The target was Ferrous iron transport protein A from Clostridia.

Target sequence: MYDLWGVGVGLSARIKTHDNSPENAAMRRRLMDIGFTEGAEIECVLAAPGGGIKAYLVRGSVIALREGDARLIKTGEAYAK

Starting antibody Fv, with heavy chain (HC) and light chain (LC) each numbered sequentially: VH: EVQLVESGGGLVQPKGSLKLSCAASGFTFSNSEMNWVRQAPGKGLEWVARIMNELIDYVTYYADSVKDRFTISRDDSQSMLYLQMNNLKTEDTAMYYCVRGILDYWGQGTSVTVSS VL: DIQMTQSPASLSASVGETVTITCRASGNINNNLAWFQQKQGKSPQLLVYNARRLADGVPSRFSGSGSGTQYSLKINSLQPEDFGSYYCQHQSISSSTFGGGTKLEIK

Modelled complex:
Amino acid sequence: MYDLWGVGVGLSARIKTHDNSPENAAMRRRLMDIGFTEGAEIECVLAAPGGGIKAYLVRGSVIALREGDARLIKTGEAYAK
Amino acid sequence: EVQLVESGGGLVQPKGSLKLSCAASGFTFSNSEMNWVRQAPGKGLEWVARIMNELIDYVTYYADSVKDRFTISRDDSQSMLYLQMNNLKTEDTAMYYCVRGILDYWGQGTSVTVSS
Amino acid sequence: DIQMTQSPASLSASVGETVTITCRASGNINNNLAWFQQKQGKSPQLLVYNARRLADGVPSRFSGSGSGTQYSLKINSLQPEDFGSYYCQHQSISSSTFGGGTKLEIK
């Protein structure tokens, strides 16, 4: 299973599901409210040079996520758009 | 429609202070990273500062030219972006733009003149 | 700090011509480069990000290319609405640097 963190800069992926662990329920809801929803196409547009943060294009806005939060979002294989 | 409206510009003396505001509408402000970009008269564009959203704990970044003099902040409940400018220098004279995300939407700007 | 050198500083072209604007970075920026258009008296608009990706609503006559330290914006079949200034920009999470700009005048 791929996740959003594994999407390299300039690549896209479609969201399949979210981590469903009970301890992540609040963050899962928040990510879905932002636009990280099943079927959405998400593009990685930037990565921090020191690691740990990537920025994603979501519903026309750029949203940065920390690695741990991005790994909660499960995707198909990344592709070039 | 996305709108970004800057205000608070004006004429100020060197070493003075000024606070710029940007009112945002037409998108979910709290989700977006926000920026200030400036343009001196007849010159090119210069990025000034960025503030991240709550997911990244509102981390801020600054251009070296303004570091320790300028402070970017936001109020998500009011959809407002701010730039506090202290110890102003003549080279800070510019049009200041409020800018969303990867700079995909820009306000019309507010003019700041720093002159003796 | 990455410096961006943009050329030419100005150019004139006729409607229907193809023009190319170039941008050189002082170090490898790994395609983290954007292009903006600014019409006189207006705010800039994003054209291209990640070196080659067109922003939404940008006509396909615009294209970005390059890698490493050398990047270009190409405008095919120039239209009257394309005149104005163009800027390249190195994008990073923690910083950003613009090129000096290119003024495009339509004959």

All structures and binding effects here are model predictions, and experiments might show something different.

## Candidate 1

HC Asn31 to Ser in CDR-H1, together with HC Ile56 to Tyr in CDR-H2, made predicted binding far weaker. HC Asn31 had rested against target Ile34, and HC Ile56 against target Ile53, Ala64, Leu65 and Arg66. The model could not place this candidate reliably, so its contacts were unknown and neither substitution could be singled out. The starting design remained the current lead.

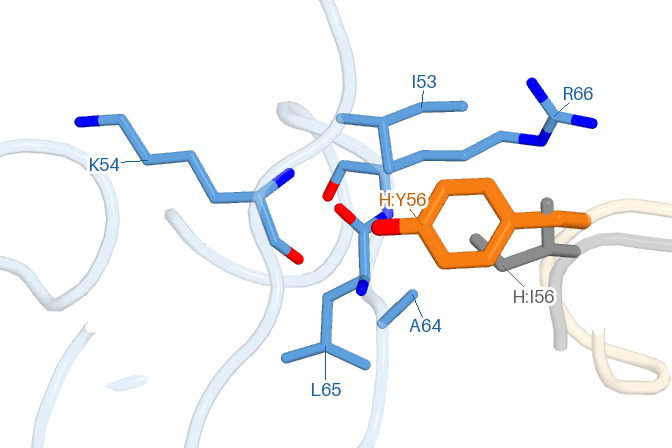
HC Ile56 to Tyr, overlaid on the earlier design's pose near target Ile53, Ala64, Leu65 and Arg66, with the old side chain gray, the new one orange and target residues blue. In every panel, a dashed line is a polar contact in that particular model; the description keeps to bonds found in a majority of the models.

## Candidate 2

LC Tyr49 to Phe, in the framework, was predicted to be harmless but brought no gain. The ring stayed against target Val45 while losing its contact and hydrogen bond with target Glu43, suggesting that the hydroxyl was dispensable. The current lead kept tyrosine.

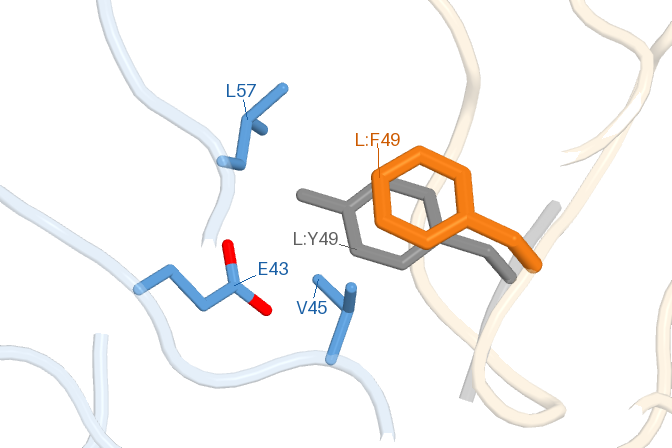
LC Tyr49 to Phe beside target Glu43, Val45 and Leu57.

## Candidate 3

With LC Asn32 to Val in CDR-L1, computed binding went up. Asparagine had only grazed target Val9, Val45 and Leu46, whereas valine packed against Val9, probably a better match for these hydrophobic neighbors. LC Ser92 also reached target Pro49 and LC Ile93 gained a backbone hydrogen bond with target Ala47, although LC Tyr49 loosened its hold. This became the current lead.

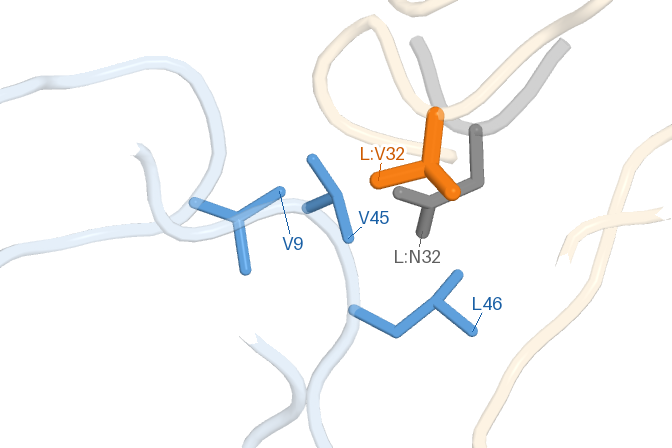
LC Asn32 to Val beside target Val9, Val45 and Leu46.

## Candidate 4

HC Glu54 to Gln in CDR-H2, paired with LC Tyr49 to Asn, left predicted binding about the same. Neutral glutamine gave up the salt bridge to target Arg30, and LC Asn49 made no lasting contact where tyrosine had brushed target Glu43 and Leu57. The salt bridge apparently mattered little in this combination. Neither substitution was kept.

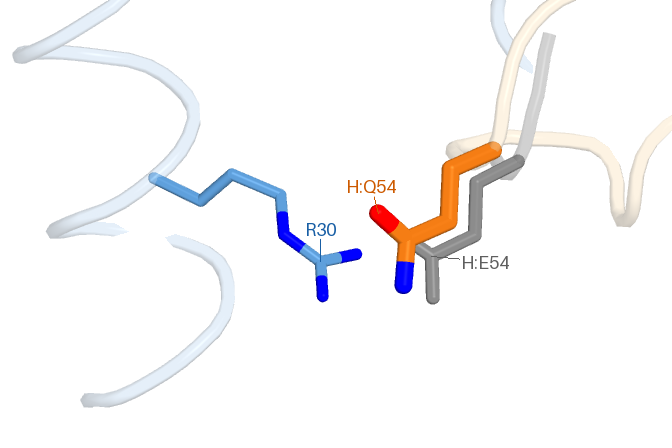
HC Glu54 to Gln beside target Arg30.

## Candidate 5

The predicted effect of HC Leu55 to Val, in CDR-H2, was strongly negative. Leucine had packed against Met27 and Arg30 on the target's helix. The shorter valine only skimmed target Arg30, Ile34, Ala64 and Leu65, and neighboring HC Ile56 lost contact with target Ile53. Hydrophobicity without enough reach seemed insufficient, and leucine stayed.

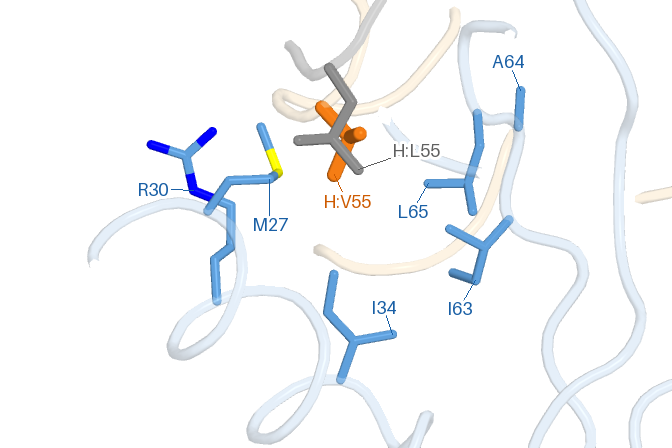
HC Leu55 to Val among target Met27, Arg30, Ile34, Ala64 and Leu65.

## Candidate 6

LC Ser92 to Thr, in CDR-L3, was predicted to be helpful and entered the current lead. Both residues lay against Pro49 in a target loop, so the contacts did not explain the gain. Threonine's extra methyl group may have improved the fit or steadied CDR-L3.

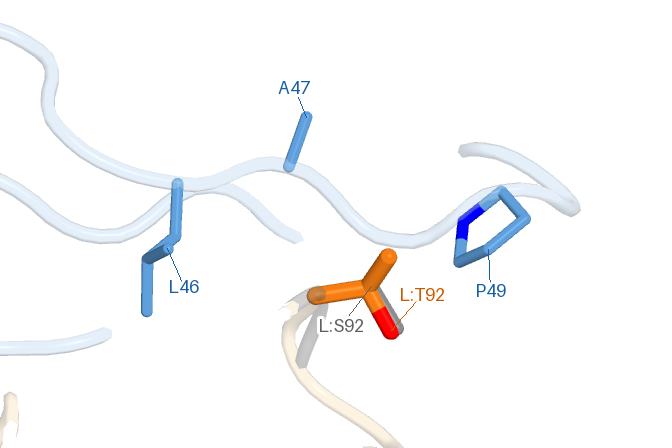
LC Ser92 to Thr near target Leu46, Ala47 and Pro49.

## Candidate 7

Combining HC Gly101 to Ser in CDR-H3 with LC Val32 to Met gave stronger predicted binding. In the current lead, LC Val32 had been making only light contact, while the longer, flexible methionine packed against target Val9 and Leu46. HC Ser101 brushed target Val62 where glycine had made no stable contact, and LC Tyr49 returned to target Val45. Fuller hydrophobic coverage was a plausible cause, though the two effects could not be separated. Both substitutions were carried forward.

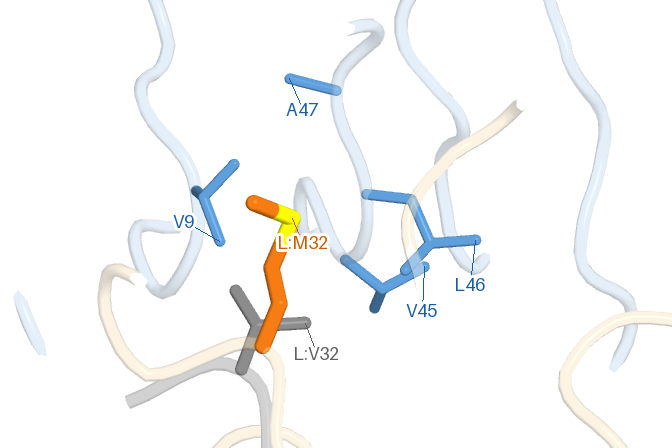
LC Val32 to Met beside target Val9, Val45, Leu46 and Ala47.

## Candidate 8

HC Ser32 to Val and HC Glu33 to Ser, both in CDR-H1, made the antibody more likely to bind, by the model. Valine lightly met the target strand at Ser61, Val62 and Ile63, where serine had made no persistent contact. HC Ser33 gave up glutamate's packing and hydrogen bond to the backbone of target Ala64, but HC Asn53 took over that bond. A neutral amide may have been cheaper to bury there than a charge. The pair joined the current lead.

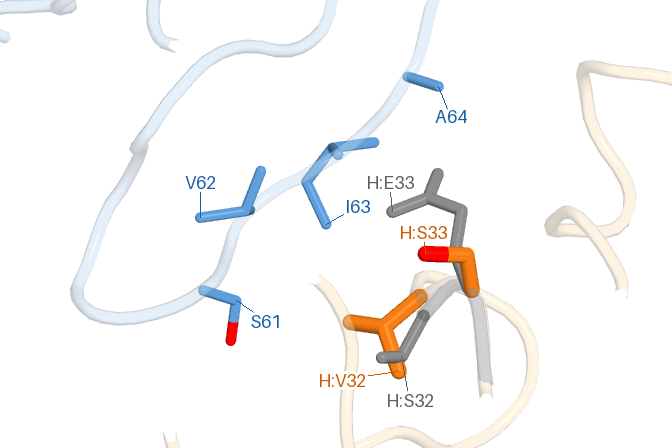
HC Ser32 to Val and HC Glu33 to Ser along target Ser61, Val62, Ile63 and Ala64.

## Candidate 9

Computed binding hardly moved with HC Glu54 to Leu plus HC Ser101 to Leu. HC Leu54 lost the packing and salt bridge with target Arg30, while HC Leu101 settled against target Leu46 and Val62, and HC Arg100 gained a hydrogen bond to target Ser61. Gains and losses may have canceled, or both may have been small. The current lead stood.

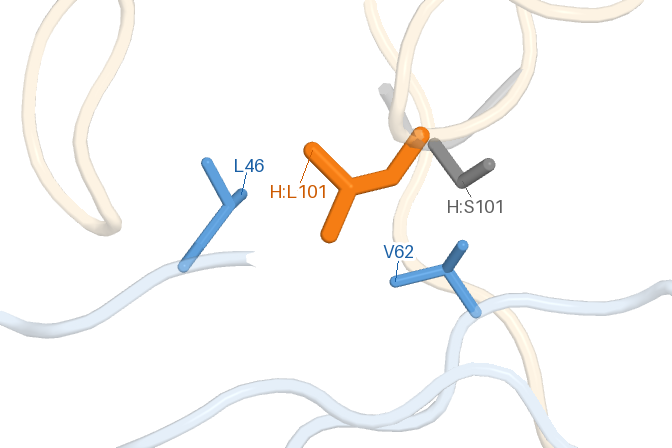
HC Ser101 to Leu beside target Leu46 and Val62.

## Candidate 10

HC Val32 to Tyr was predicted to be harmful. Tyrosine made more contact than valine had, packing against target Ser61 and Ile63 and hydrogen bonding to Ser61. New bonds formed elsewhere too, but HC Asn53 and HC Arg100 lost theirs to the backbone of target Ala64 and Gly60, as did LC Tyr49 to the side chain of target Glu43. The bulky ring probably displaced better interactions than it added, and valine was retained.

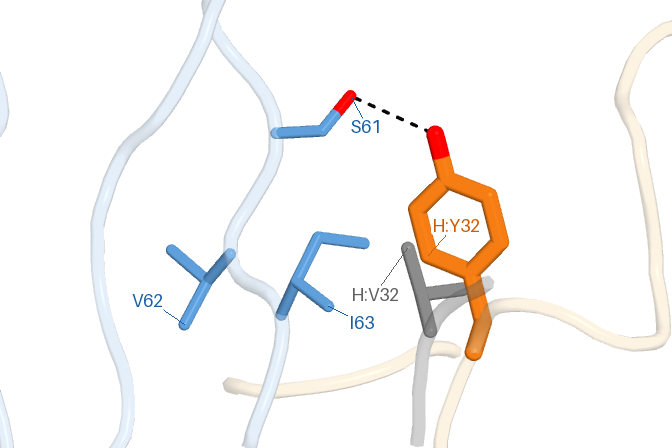
HC Val32 to Tyr beside target Ser61, Val62 and Ile63.

## Candidate 11

Predicted binding was weaker after LC Ile93 to Leu in CDR-L3. Isoleucine had nestled among target Leu46, Ala47, Ala48, Ile53, Lys54 and Ala55, with a backbone hydrogen bond to Ala47. Leucine kept only Leu46, Ala48 and Ile53 and lost the bond. Since the two are isomers, the position of the branch likely decided the fit. Isoleucine stayed.

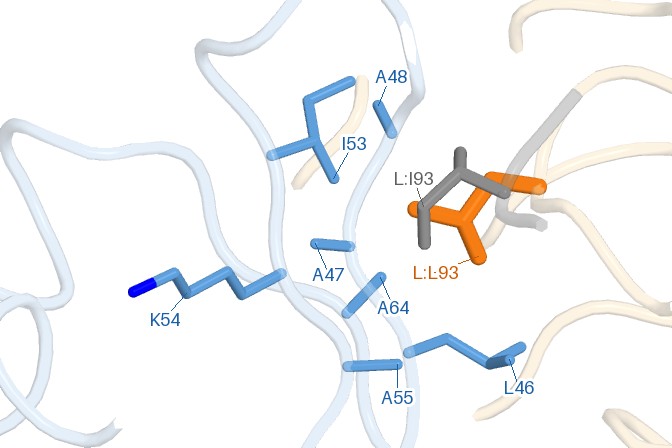
LC Ile93 to Leu among target Leu46, Ala47, Ala48, Ile53, Lys54 and Ala55.

## Candidate 12

For LC Asn50 to Val in CDR-L2, the predicted effect was neutral. Both residues packed against target Val45, but valine traded a hydrogen bond to the backbone of target Cys44 for contact with target Gly10. LC Met32 and LC Tyr49 also added packing. The exchange of polar for nonpolar contact looked roughly even, and it was not adopted.

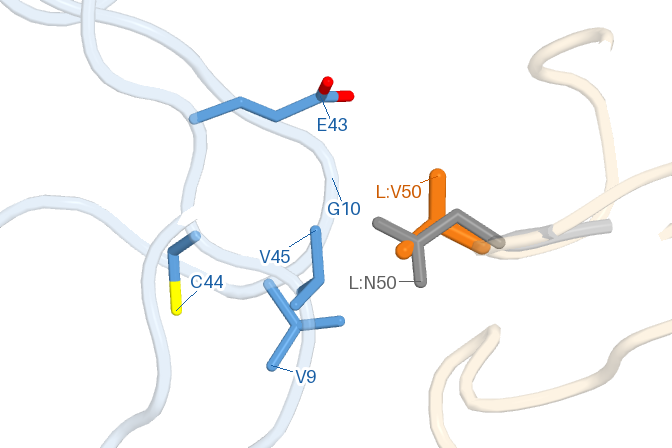
LC Asn50 to Val near target Gly10, Cys44 and Val45.

## Candidate 13

HC Asn53 to Phe, in CDR-H2, sent computed binding sharply down. The ring packed against target Ile63 and Ala64 but could not replace asparagine's hydrogen bond to the Ala64 backbone, and LC Tyr49 lost its bond to target Glu43. Covering a backbone polar group without giving it a partner was probably costly. The current lead kept asparagine.

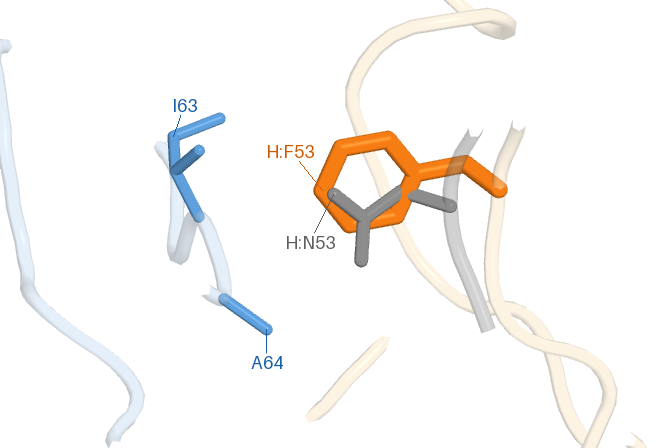
HC Asn53 to Phe beside target Ile63 and Ala64.

## Candidate 14

HC Leu55 to Arg left the antibody much less likely to bind, by the model. Arginine still reached target Met27, packed against target Ile34 and Leu65, and formed a salt bridge with target Asp69. However, it replaced leucine's packing on target Arg30 with a nearby positive charge. Repulsion and the burial of charge in a largely hydrophobic spot likely outweighed the new bridge, and the substitution was dropped.

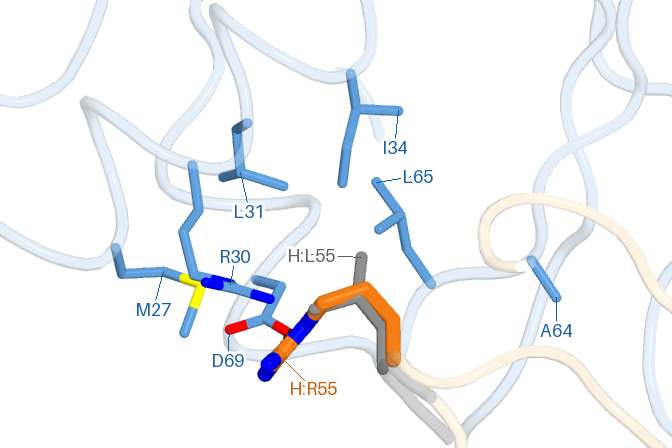
HC Leu55 to Arg among target Met27, Arg30, Ile34, Leu65 and Asp69.

## Candidate 15

Together, HC Ile56 to Leu and LC Met32 to Tyr were predicted to be very harmful. Each new residue kept its predecessor's target partners: Ile53, Ala64, Leu65 and Arg66 for HC Leu56, and Val9 and Leu46 for LC Tyr32. Elsewhere, HC Asn53 lost its bond to target Ala64, and LC Ile93 lost its bond and packing with target Ala47. Either altered shape could have shifted the fit, and neither was kept.

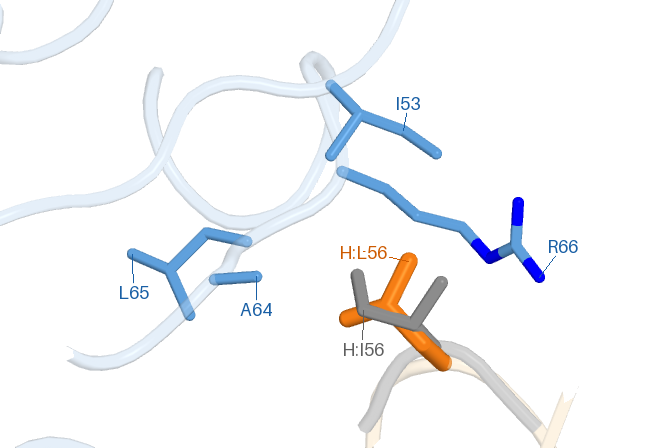
HC Ile56 to Leu beside target Ile53, Ala64, Leu65 and Arg66.

## Candidate 16

LC Arg53 to Lys, in CDR-L2, made no clear difference to predicted binding. Lysine preserved the salt bridge with target Glu43, left the similarly charged target Lys81 and hydrogen bonded to the backbone of target Gly10. Either positive residue seemed adequate, and arginine remained.

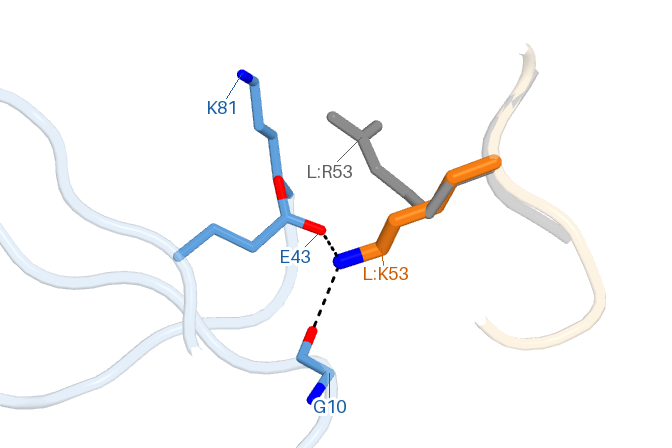
LC Arg53 to Lys near target Gly10, Glu43 and Lys81.

## Candidate 17

Computed binding went down with HC Leu55 to Ser and HC Val59 to Thr, both in CDR-H2. Serine formed a hydrogen bond to the backbone of target Ala64 but gave up leucine's packing on target Met27 and Arg30. HC Thr59, like valine, only grazed target Arg66. The lost packing was the likelier cause, though the pairing left that unproven. Both were set aside.

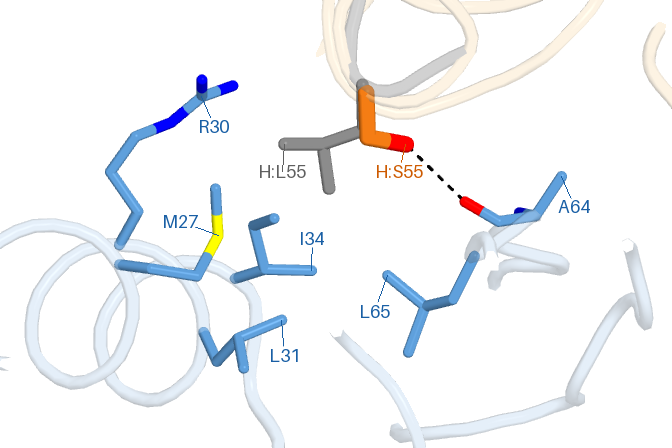
HC Leu55 to Ser near target Met27, Arg30 and Ala64.

## What the target wants

Candidate 8 was the best design, with far stronger predicted binding than the start and a confidently modelled interface. It carried HC Ser32 to Val, HC Glu33 to Ser, HC Gly101 to Ser, LC Asn32 to Met and LC Ser92 to Thr.

Final sequence: VH: EVQLVESGGGLVQPKGSLKLSCAASGFTFSNVSMNWVRQAPGKGLEWVARIMNELIDYVTYYADSVKDRFTISRDDSQSMLYLQMNNLKTEDTAMYYCVRSILDYWGQGTSVTVSS VL: DIQMTQSPASLSASVGETVTITCRASGNINNMLAWFQQKQGKSPQLLVYNARRLADGVPSRFSGSGSGTQYSLKINSLQPEDFGSYYCQHQTISSSTFGGGTKLEIK

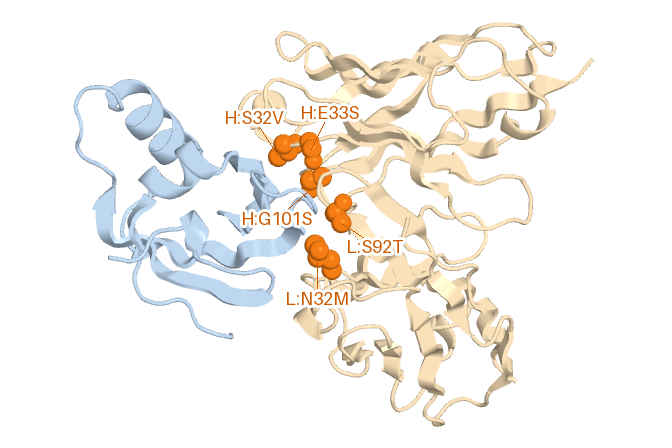
The final complex, with the target pale blue, the binder pale orange and side chains that differ from the start as orange spheres.

The predictions favored hydrophobic side chains of particular shapes: HC Leu55 against target Met27 and Arg30, and LC Ile93 between the target strands around Ala47 and Ile53. The best design also placed LC Met32 over target Val9 and Leu46, LC Thr92 on target Pro49 and HC Ile56 across target Ala64 to Arg66, although HC Ile56 and LC Met32 were only tested in paired substitutions.

Among polar contacts, the model favored keeping hydrogen bonds to the target backbone, especially from a small amide at HC 53 to Ala64 and from the LC Ile93 backbone to Ala47. HC Glu54, LC Tyr49 and LC Asn50 appeared more forgiving, and LC 53 accepted either arginine or lysine opposite target Glu43.

The predictions argued against aromatic bulk at HC 32 or HC 53, a shorter or positively charged residue at HC 55, and leucine at LC 93. Extra contacts were a poor trade when they cost those backbone bonds or the close hydrophobic fit.